# Fitting a minibinder to a TetR family regulator

The binder covers a patch of helices and connecting loops on its target, a TetR family transcriptional regulator from Alphaproteobacteria. Two prolines and a tyrosine form a largely nonpolar surface there, bordered by charged side chains and exposed backbone. None of these binders was made or tested; every structure and outcome is computed.

Target sequence: MNDTKKIRGRGRPRRFNESDAIEAAETLFHERGYDGVGVAELGAAMGIAPPSLYAAFGSKLGLFERALLAYEAQNGGILAEFLNREGPVAEVLPFFLEEAARFYSRPGAPCGCMVLSGTWNSADAEAVALTARLKQAGRDRIRDRIALERPQDAERLADFTVSLMAGLSALARDGVAQERLVAAARAAAPVYA

Starting binder, 63 residues: MTEAEYEAYRDKAMAEMRKEFIENRKDEGGDVDDEEFIEELEDLLEDYMEDLEREYENWKARQ

Computed backbone of the complex, before any changes:
């Protein structure tokens, strides 16, 4: 009998679907946070071995960055659209918060915001820095929207808004029902009056 | 997992990663003794080892 070498384990095709792999990694990072998922688990979900993961993405951190960008591309535009509706801040911001509450608790998707929750209490300073930059950019968009109408209140209202969004994200991850999250968001409306 | 079990796992994982990158370099016709390649490989291996170490530390903290 010929001693046939295993054909696998070397020179694996590098042509896996990166978009699908990133989506799988994003789901794990979203559900479990950066610290809560290991390289082997990521590889299994992505359908690739760790060497292929590192060849394509450089590191767990590099993969996380790609997953954050994919998350923002798919989801950030939806919330930004609500924020940028025409109308007074007193109407737009409460509406935006209600829609964020609904978005964070949508059935069939990981709960909460990957950016707001993905590195909560993480020991990885570089992963925290990545989400911090995205959080700051999101806050800046909210501040700038408010400043068009109410420049003197923009910093304070932006801080309040992102604080409530972080709370809604955390409660969604705890399994609090969507109806209760929306009610909490509605309770903020007087702040913008 | 004990520390000895982790170290055995880490050593095997690191060896497999190194082997795969060297094999791919050869398959592409590259020079495995090139200083830039060696430096890039060692940097990547350091990142991988740090990722594995953090996973083990996180596991220990939950015990």
């Amino acid at each position: 009998m010929n001693d046939t070498k295993k054909i696998r384990g070397r020179g694996r095709p590098r042509r896996f679907n990166e978009s699908d792999a990133i989506e799988a990694a994003e789901t794990l990072f979203h559900e479990r946070g950066y610290d809560g998922v290991g390289v082997a688990e990521l590889g299994a979900a992505m359908g690739i071995a760790p060497p292929s993961l590192y060849a394509a993405f450089g590191s767990k951190l590099g993969l996380f960055e790609r997953a954050l960008l994919a998350y923002e591309a798919q989801n950030g535009g939806i919330l930004a659209e609500f924020l940028n509706r025409e109308g007074p801040v007193a109407e737009v911001l409460p509406f935006f918060l209600e829609e964020a509450a609904r978005f964070y608790s949508r059935p069939g998707a990981p709960c909460g915001c990957m950016v707001l929750s993905g590195t909560w209490n993480s020991a990885d300073a570089e992963a925290v820095a990545l989400t911090a930059r995205l959080k700051q950019a999101g806050r800046d968009r909210i501040r700038d929207r408010i400043a068009l109408e109410r420049p003197q209140d923009a910093e304070r209202l932006a801080d309040f808004t992102v604080s409530l969004m972080a709370g809604l994200s955390a409660l969604a991850r705890d399994g609090v029902a969507q109806e209760r999250l929306v009610a909490a968001a509605r309770a903020a409306a007087p702040v913008y009056a | 997992m004990t520390e000895a079990e982790y170290e055995a796992y880490r050593d095997k994982a690191m060896a497999e990663m190194r082997k795969e990158f060297i094999e791919n370099r050869k398959d592409e016709g590259g020079d495995v003794d090139d200083e830039e390649f060696i430096e890039e490989l060692e940097d990547l291996l350091e990142d991988y080892m740090e990722d594995l170490e953090r996973e083990y530390e996180n596991w220990k903290a939950r015990q």

From the binder's first helix, M17, E20 and F21 gather around target P51. From its second, L44 and Y48 lie against target Y54, while D51, R54, E55 and N58 make polar contacts. Each candidate carries substitutions in the template, meaning the best binder so far, and is compared with it.

## F21L, L44I, R54Q and E55L

Q: What happens with F21L, L44I, R54Q and E55L together?

A: Computed binding goes down sharply, and no reliable pose emerges. In the template, F21 covers target P51, Y54 and A55, and L44 meets target Y54. Binder R54 pairs with target D124, and E55 hydrogen-bonds to the backbone of target V39. Losing a ring and two charges plausibly undermines several of these contacts at once.

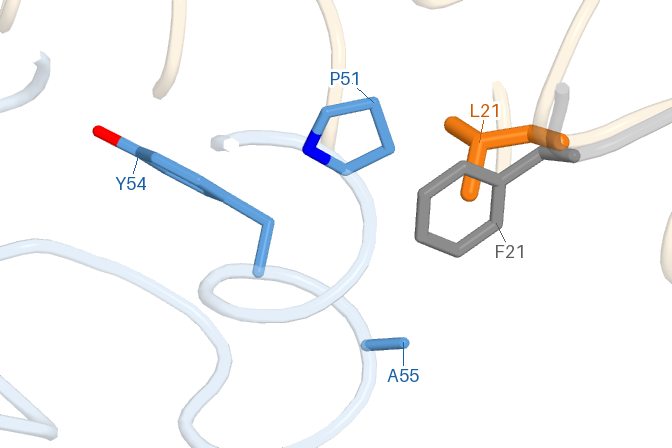
F21L beside target P51, Y54 and A55, with the old side chain gray, the new one orange and target residues blue. In every panel, a dashed line is a polar contact in that particular model; the description keeps to bonds found in a majority of the models.

## M17F, E20H and F21Q

Q: How does the first helix take M17F, E20H and F21Q?

A: This candidate is predicted to bind far worse. In a shifted pose, F17 keeps methionine's contacts with target P50, P51 and Y54, and H20 still meets target P51. Q21, however, loses target Y54 and A55, suggesting that a polar amide replaces the ring poorly.

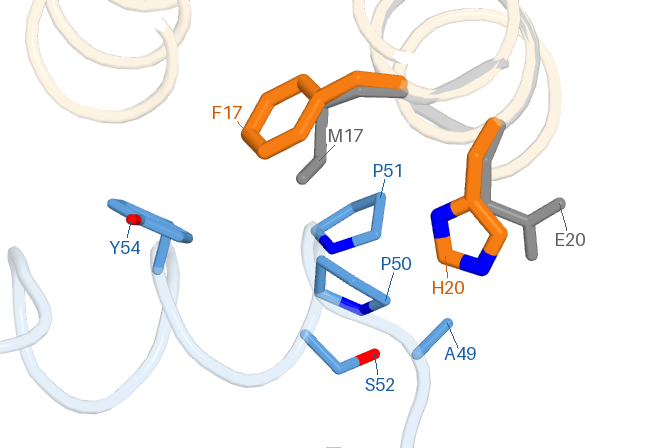
M17F and E20H near target P50, P51 and Y54.

## Y9H, M17I and E20R

Q: What comes of Y9H, M17I and E20R?

A: The calculation strongly disfavors them and cannot place the binder with confidence. Y9 only grazes target A40 in the template, whereas M17 and E20 both rest on target P51. Branched isoleucine or the charge reversal may fit badly there, but the effects cannot be separated.

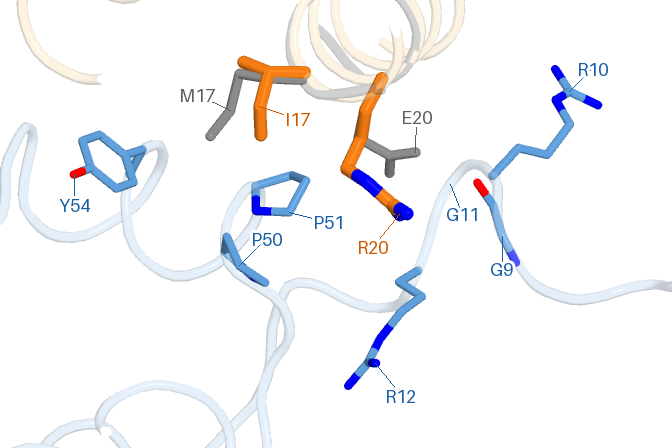
E20R and M17I with target R10, R12, P50, P51 and Y54.

## E23Q, N24M and L44A

Q: How do E23Q, N24M and L44A fare?

A: They come out behind in the prediction. Position 23 stays out of contact, M24 reaches target P51, and A44 retains little of leucine's contact with target Y54. As the pose shifts, binder D47 meets that tyrosine and F21 leaves it. Thinner nonpolar cover on the ring may outweigh the gains.

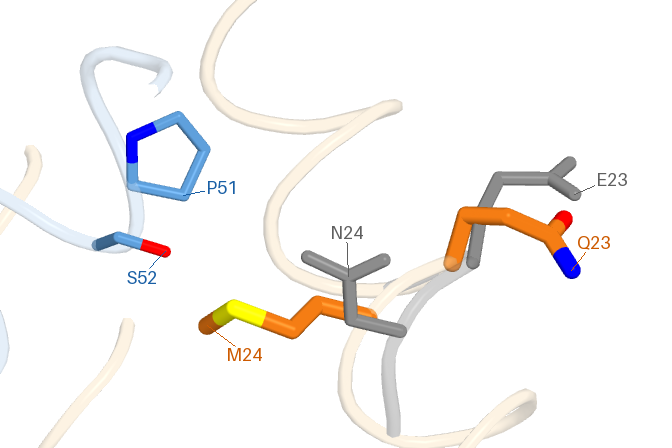
N24M and E23Q with target P51 and S52.

## F21I, N24Q and R54V

Q: What about F21I, N24Q and R54V?

A: They are predicted to destabilize the complex greatly. The binder shifts and Q24 meets target R12, but I21 only skims target P51 and A55, and V54 cannot keep the salt bridge to target D124. Both losses probably contribute.

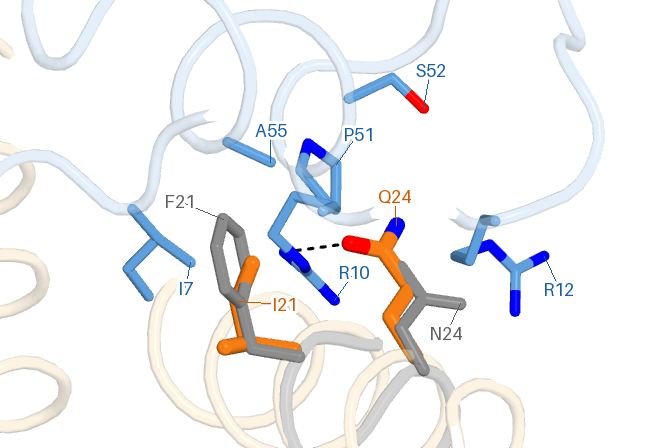
F21I and N24Q near target R12, P51 and A55.

## R25Q

Q: What does R25Q do alone?

A: Computed binding is essentially unchanged, so the template stays. Neither side chain at this first-helix position holds a lasting target contact. Elsewhere, binder F21 trades target Y54 for I7, and binder E40 meets target K6, with no evident net benefit.

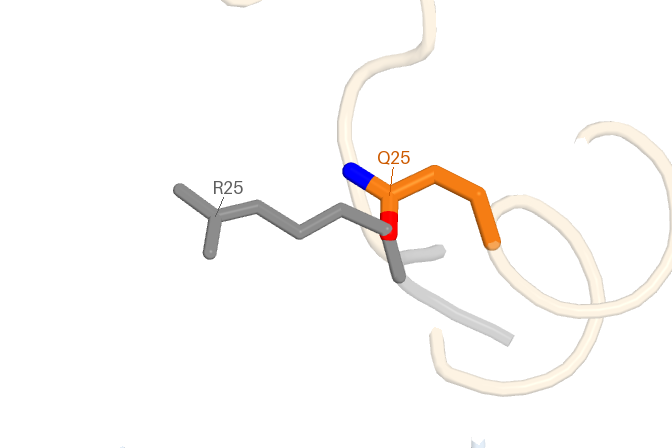
R25Q, with no target residue near enough to draw.

## E55D

Q: What follows when E55D shortens an acid on the second helix?

A: Computed binding goes up, and this candidate becomes the template. Like glutamate, D55 lies against target G38 and hydrogen-bonds to the backbone of target V39. With a shift in pose, it adds a salt bridge to target K60. The shorter side chain apparently positions its carboxylate to serve backbone and lysine together.

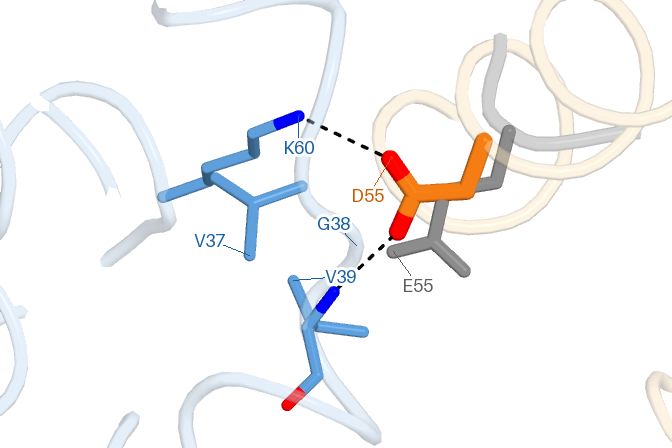
E55D among target V37, G38, V39 and K60.

## Y48E

Q: How does Y48E affect the complex?

A: It is strongly disfavored by the calculation, which yields no dependable pose. The template's Y48 rests against target P50 and Y54. Glutamate removes that broad ring and brings a charge to a largely nonpolar surface, a likely reason for the loss.

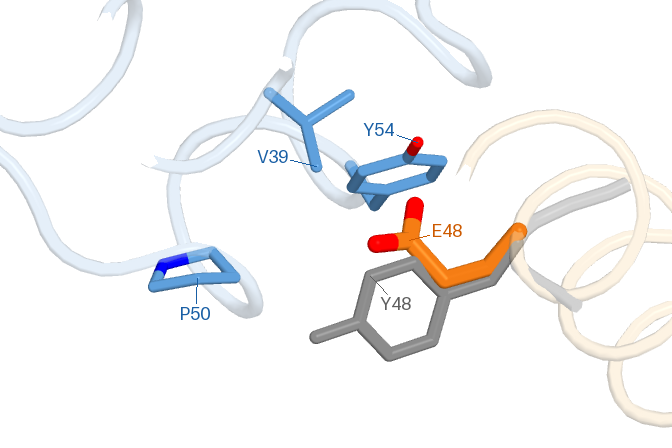
Y48E beside target V39, P50 and Y54.

## F21W, R25Q and L44A

Q: What is the effect of combining F21W, R25Q and L44A?

A: The combination is predicted to stabilize the complex, and all three carry forward. W21 presents a larger ring to the same target residues, P51, Y54 and A55, while Q25 now hydrogen-bonds to the backbone of target G11. A44 largely withdraws from target Y54, which binder D47 now touches. The larger ring and new bond may both help, although R25Q alone was neutral earlier.

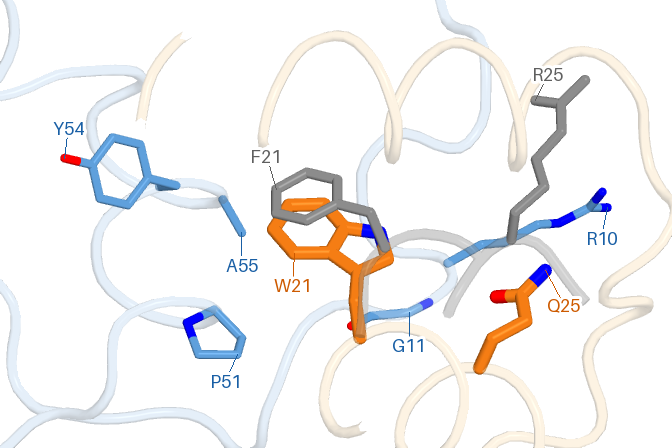
F21W and R25Q with target G11, P51, Y54 and A55.

## W21Y, E36A, E46A and D47A

Q: Where do W21Y, E36A, E46A and D47A lead?

A: This candidate comes out ahead in the prediction and is the new template. Y21 keeps target P51 and A55 but releases target Y54. A47 retains aspartate's contact with that tyrosine and adds target S59, while positions 36 and 46 remain off the interface. A methyl group may suit the tyrosine's surroundings better than a carboxylate, though no substitution is isolated here.

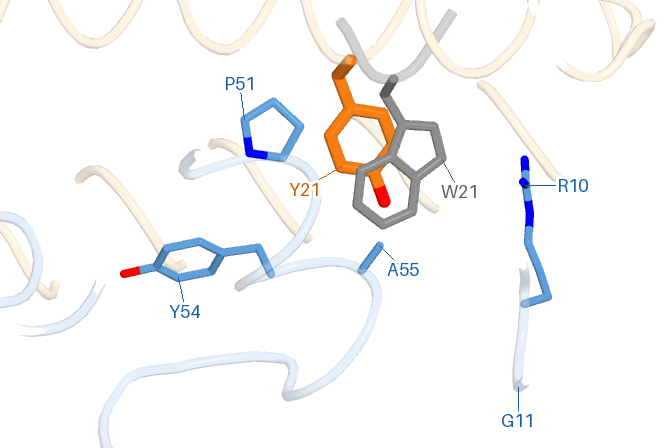
W21Y near target P51, Y54 and A55.

## A44T

Q: Does A44T change the prediction?

A: Predicted binding stays about level, and the template keeps alanine. T44 contacts target Y54 more fully and hydrogen-bonds to target R10, while binder E28 pairs with target R12. In the shifted pose, however, binder A47 and D51 lose their packing against the tyrosine, so gains and losses may cancel.

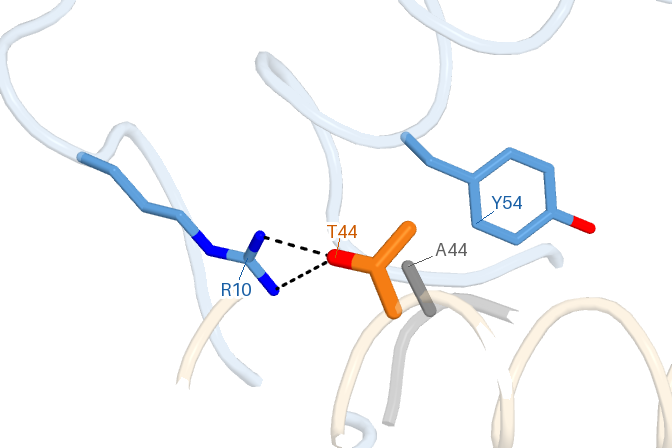
A44T with target R10 and Y54.

## E3R, K19I and E28D

Q: What do E3R, K19I and E28D bring?

A: The calculation finds little difference, and they are not kept. These first-helix positions have no persistent target contact before or after, which probably explains why even a charge reversal is tolerated.

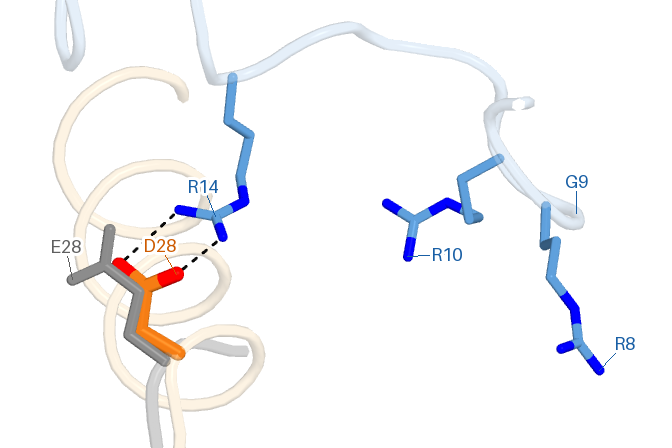
E28D with target R8, G9, R10 and R14.

## E20A, Y21D, D55E and R62M

Q: How do E20A, Y21D, D55E and R62M compare with the template?

A: They fall far behind in the prediction. The binder shifts, A20 loses target P51, and D21 loses target A55. E55 keeps the salt bridge to target K60 but gives up target G38 and V39. M62 meets target A123 in place of arginine's hydrogen bond to the backbone of target D35. New contacts, including binder R54 with target E126, apparently cannot compensate.

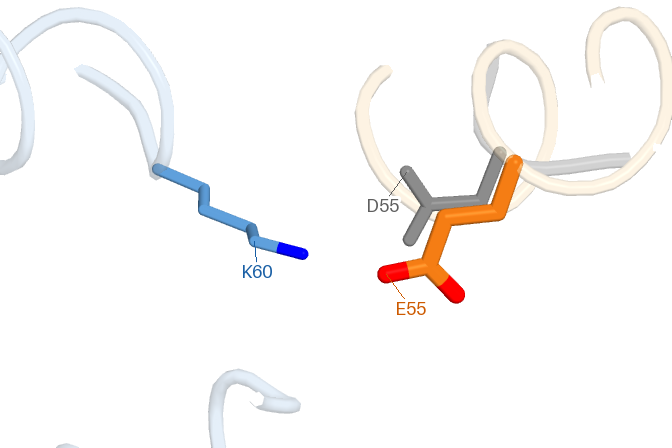
D55E beside target K60.

## Y21H, E28R, A47R and N58L

Q: What results from Y21H, E28R, A47R and N58L?

A: Computed binding drops steeply. In a shifted pose, H21 leaves target P51 and A55, R47 keeps target S59 but loses target Y54, and L58 loosens asparagine's contact with target D35. Position 28 stays out of contact. The lost packing seems to outweigh a new salt bridge from binder E23 to target R12.

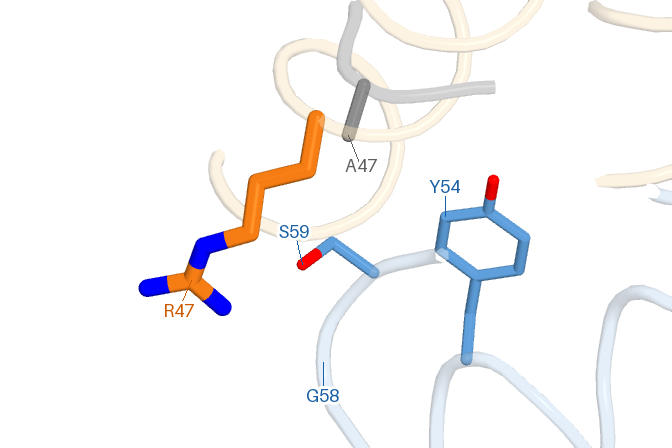
A47R near target Y54, G58 and S59.

## D51K

Q: What happens when D51K reverses a second-helix charge?

A: The candidate is predicted to bind much worse. D51 nestles among target V39, Y54 and K60, hydrogen-bonding to the tyrosine and to the lysine's backbone. K51 instead meets target A56 in a different pose, close to the positive charge of target R66. Lysine's charged amine cannot accept hydrogen bonds, which likely explains much of the loss.

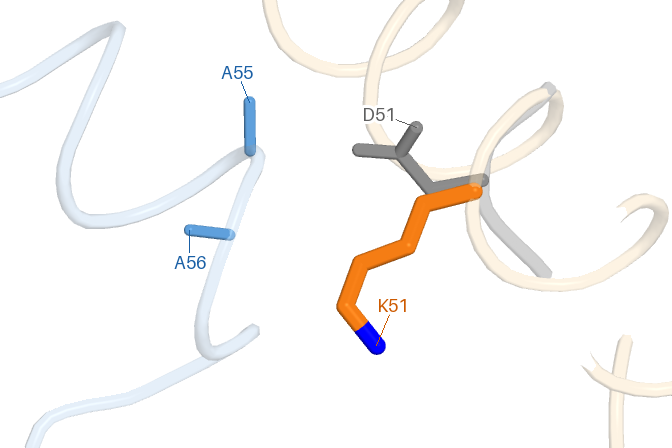
D51K with target A55 and A56.

## The resulting binder

The best design is the candidate that introduces W21Y, E36A, E46A and D47A. It is predicted to bind far better than the start, with a confidently modelled interface, and differs from it by F21Y, R25Q, E36A, L44A, E46A, D47A and E55D.

Final sequence: MTEAEYEAYRDKAMAEMRKEYIENQKDEGGDVDDEAFIEELEDALAAYMEDLERDYENWKARQ

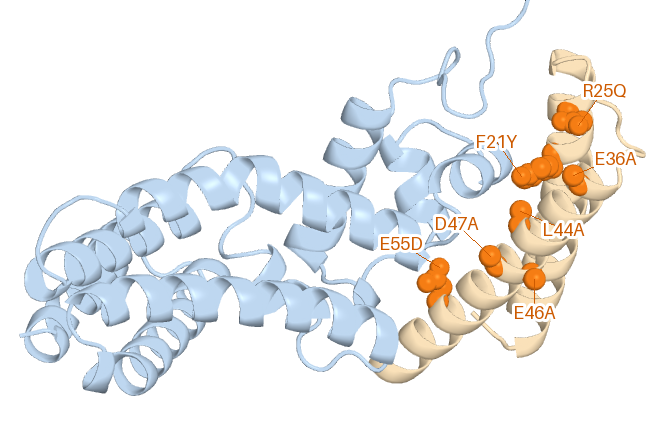
The whole final complex, with the target pale blue, the binder pale orange and side chains that differ from the start as orange spheres.

## What this target wants

The predictions favor nonpolar cover over target P50, P51, Y54 and A55, supplied by binder M17, Y48 and a large aromatic residue at 21. Phenylalanine, tryptophan and tyrosine all serve there. Candidates with leucine, isoleucine, glutamine, aspartate or histidine at 21 fall far behind, though each carries other substitutions. Small side chains appear sufficient at binder positions 44 and 47.

Beside that patch, the calculation favors aspartates at binder positions 51 and 55, placed to bond with the target's backbone and to engage target Y54 and K60. Single substitutions support the choices at 48, 51 and 55 most directly. The evidence is less direct for keeping binder E20 against target P51, R54 paired with target D124, and N58 and R62 near target D35.

The predictions argue against replacing the binder's interface rings with charged or smaller polar groups, putting a positive charge at 51, or trading backbone hydrogen bonds for contacts at the rim.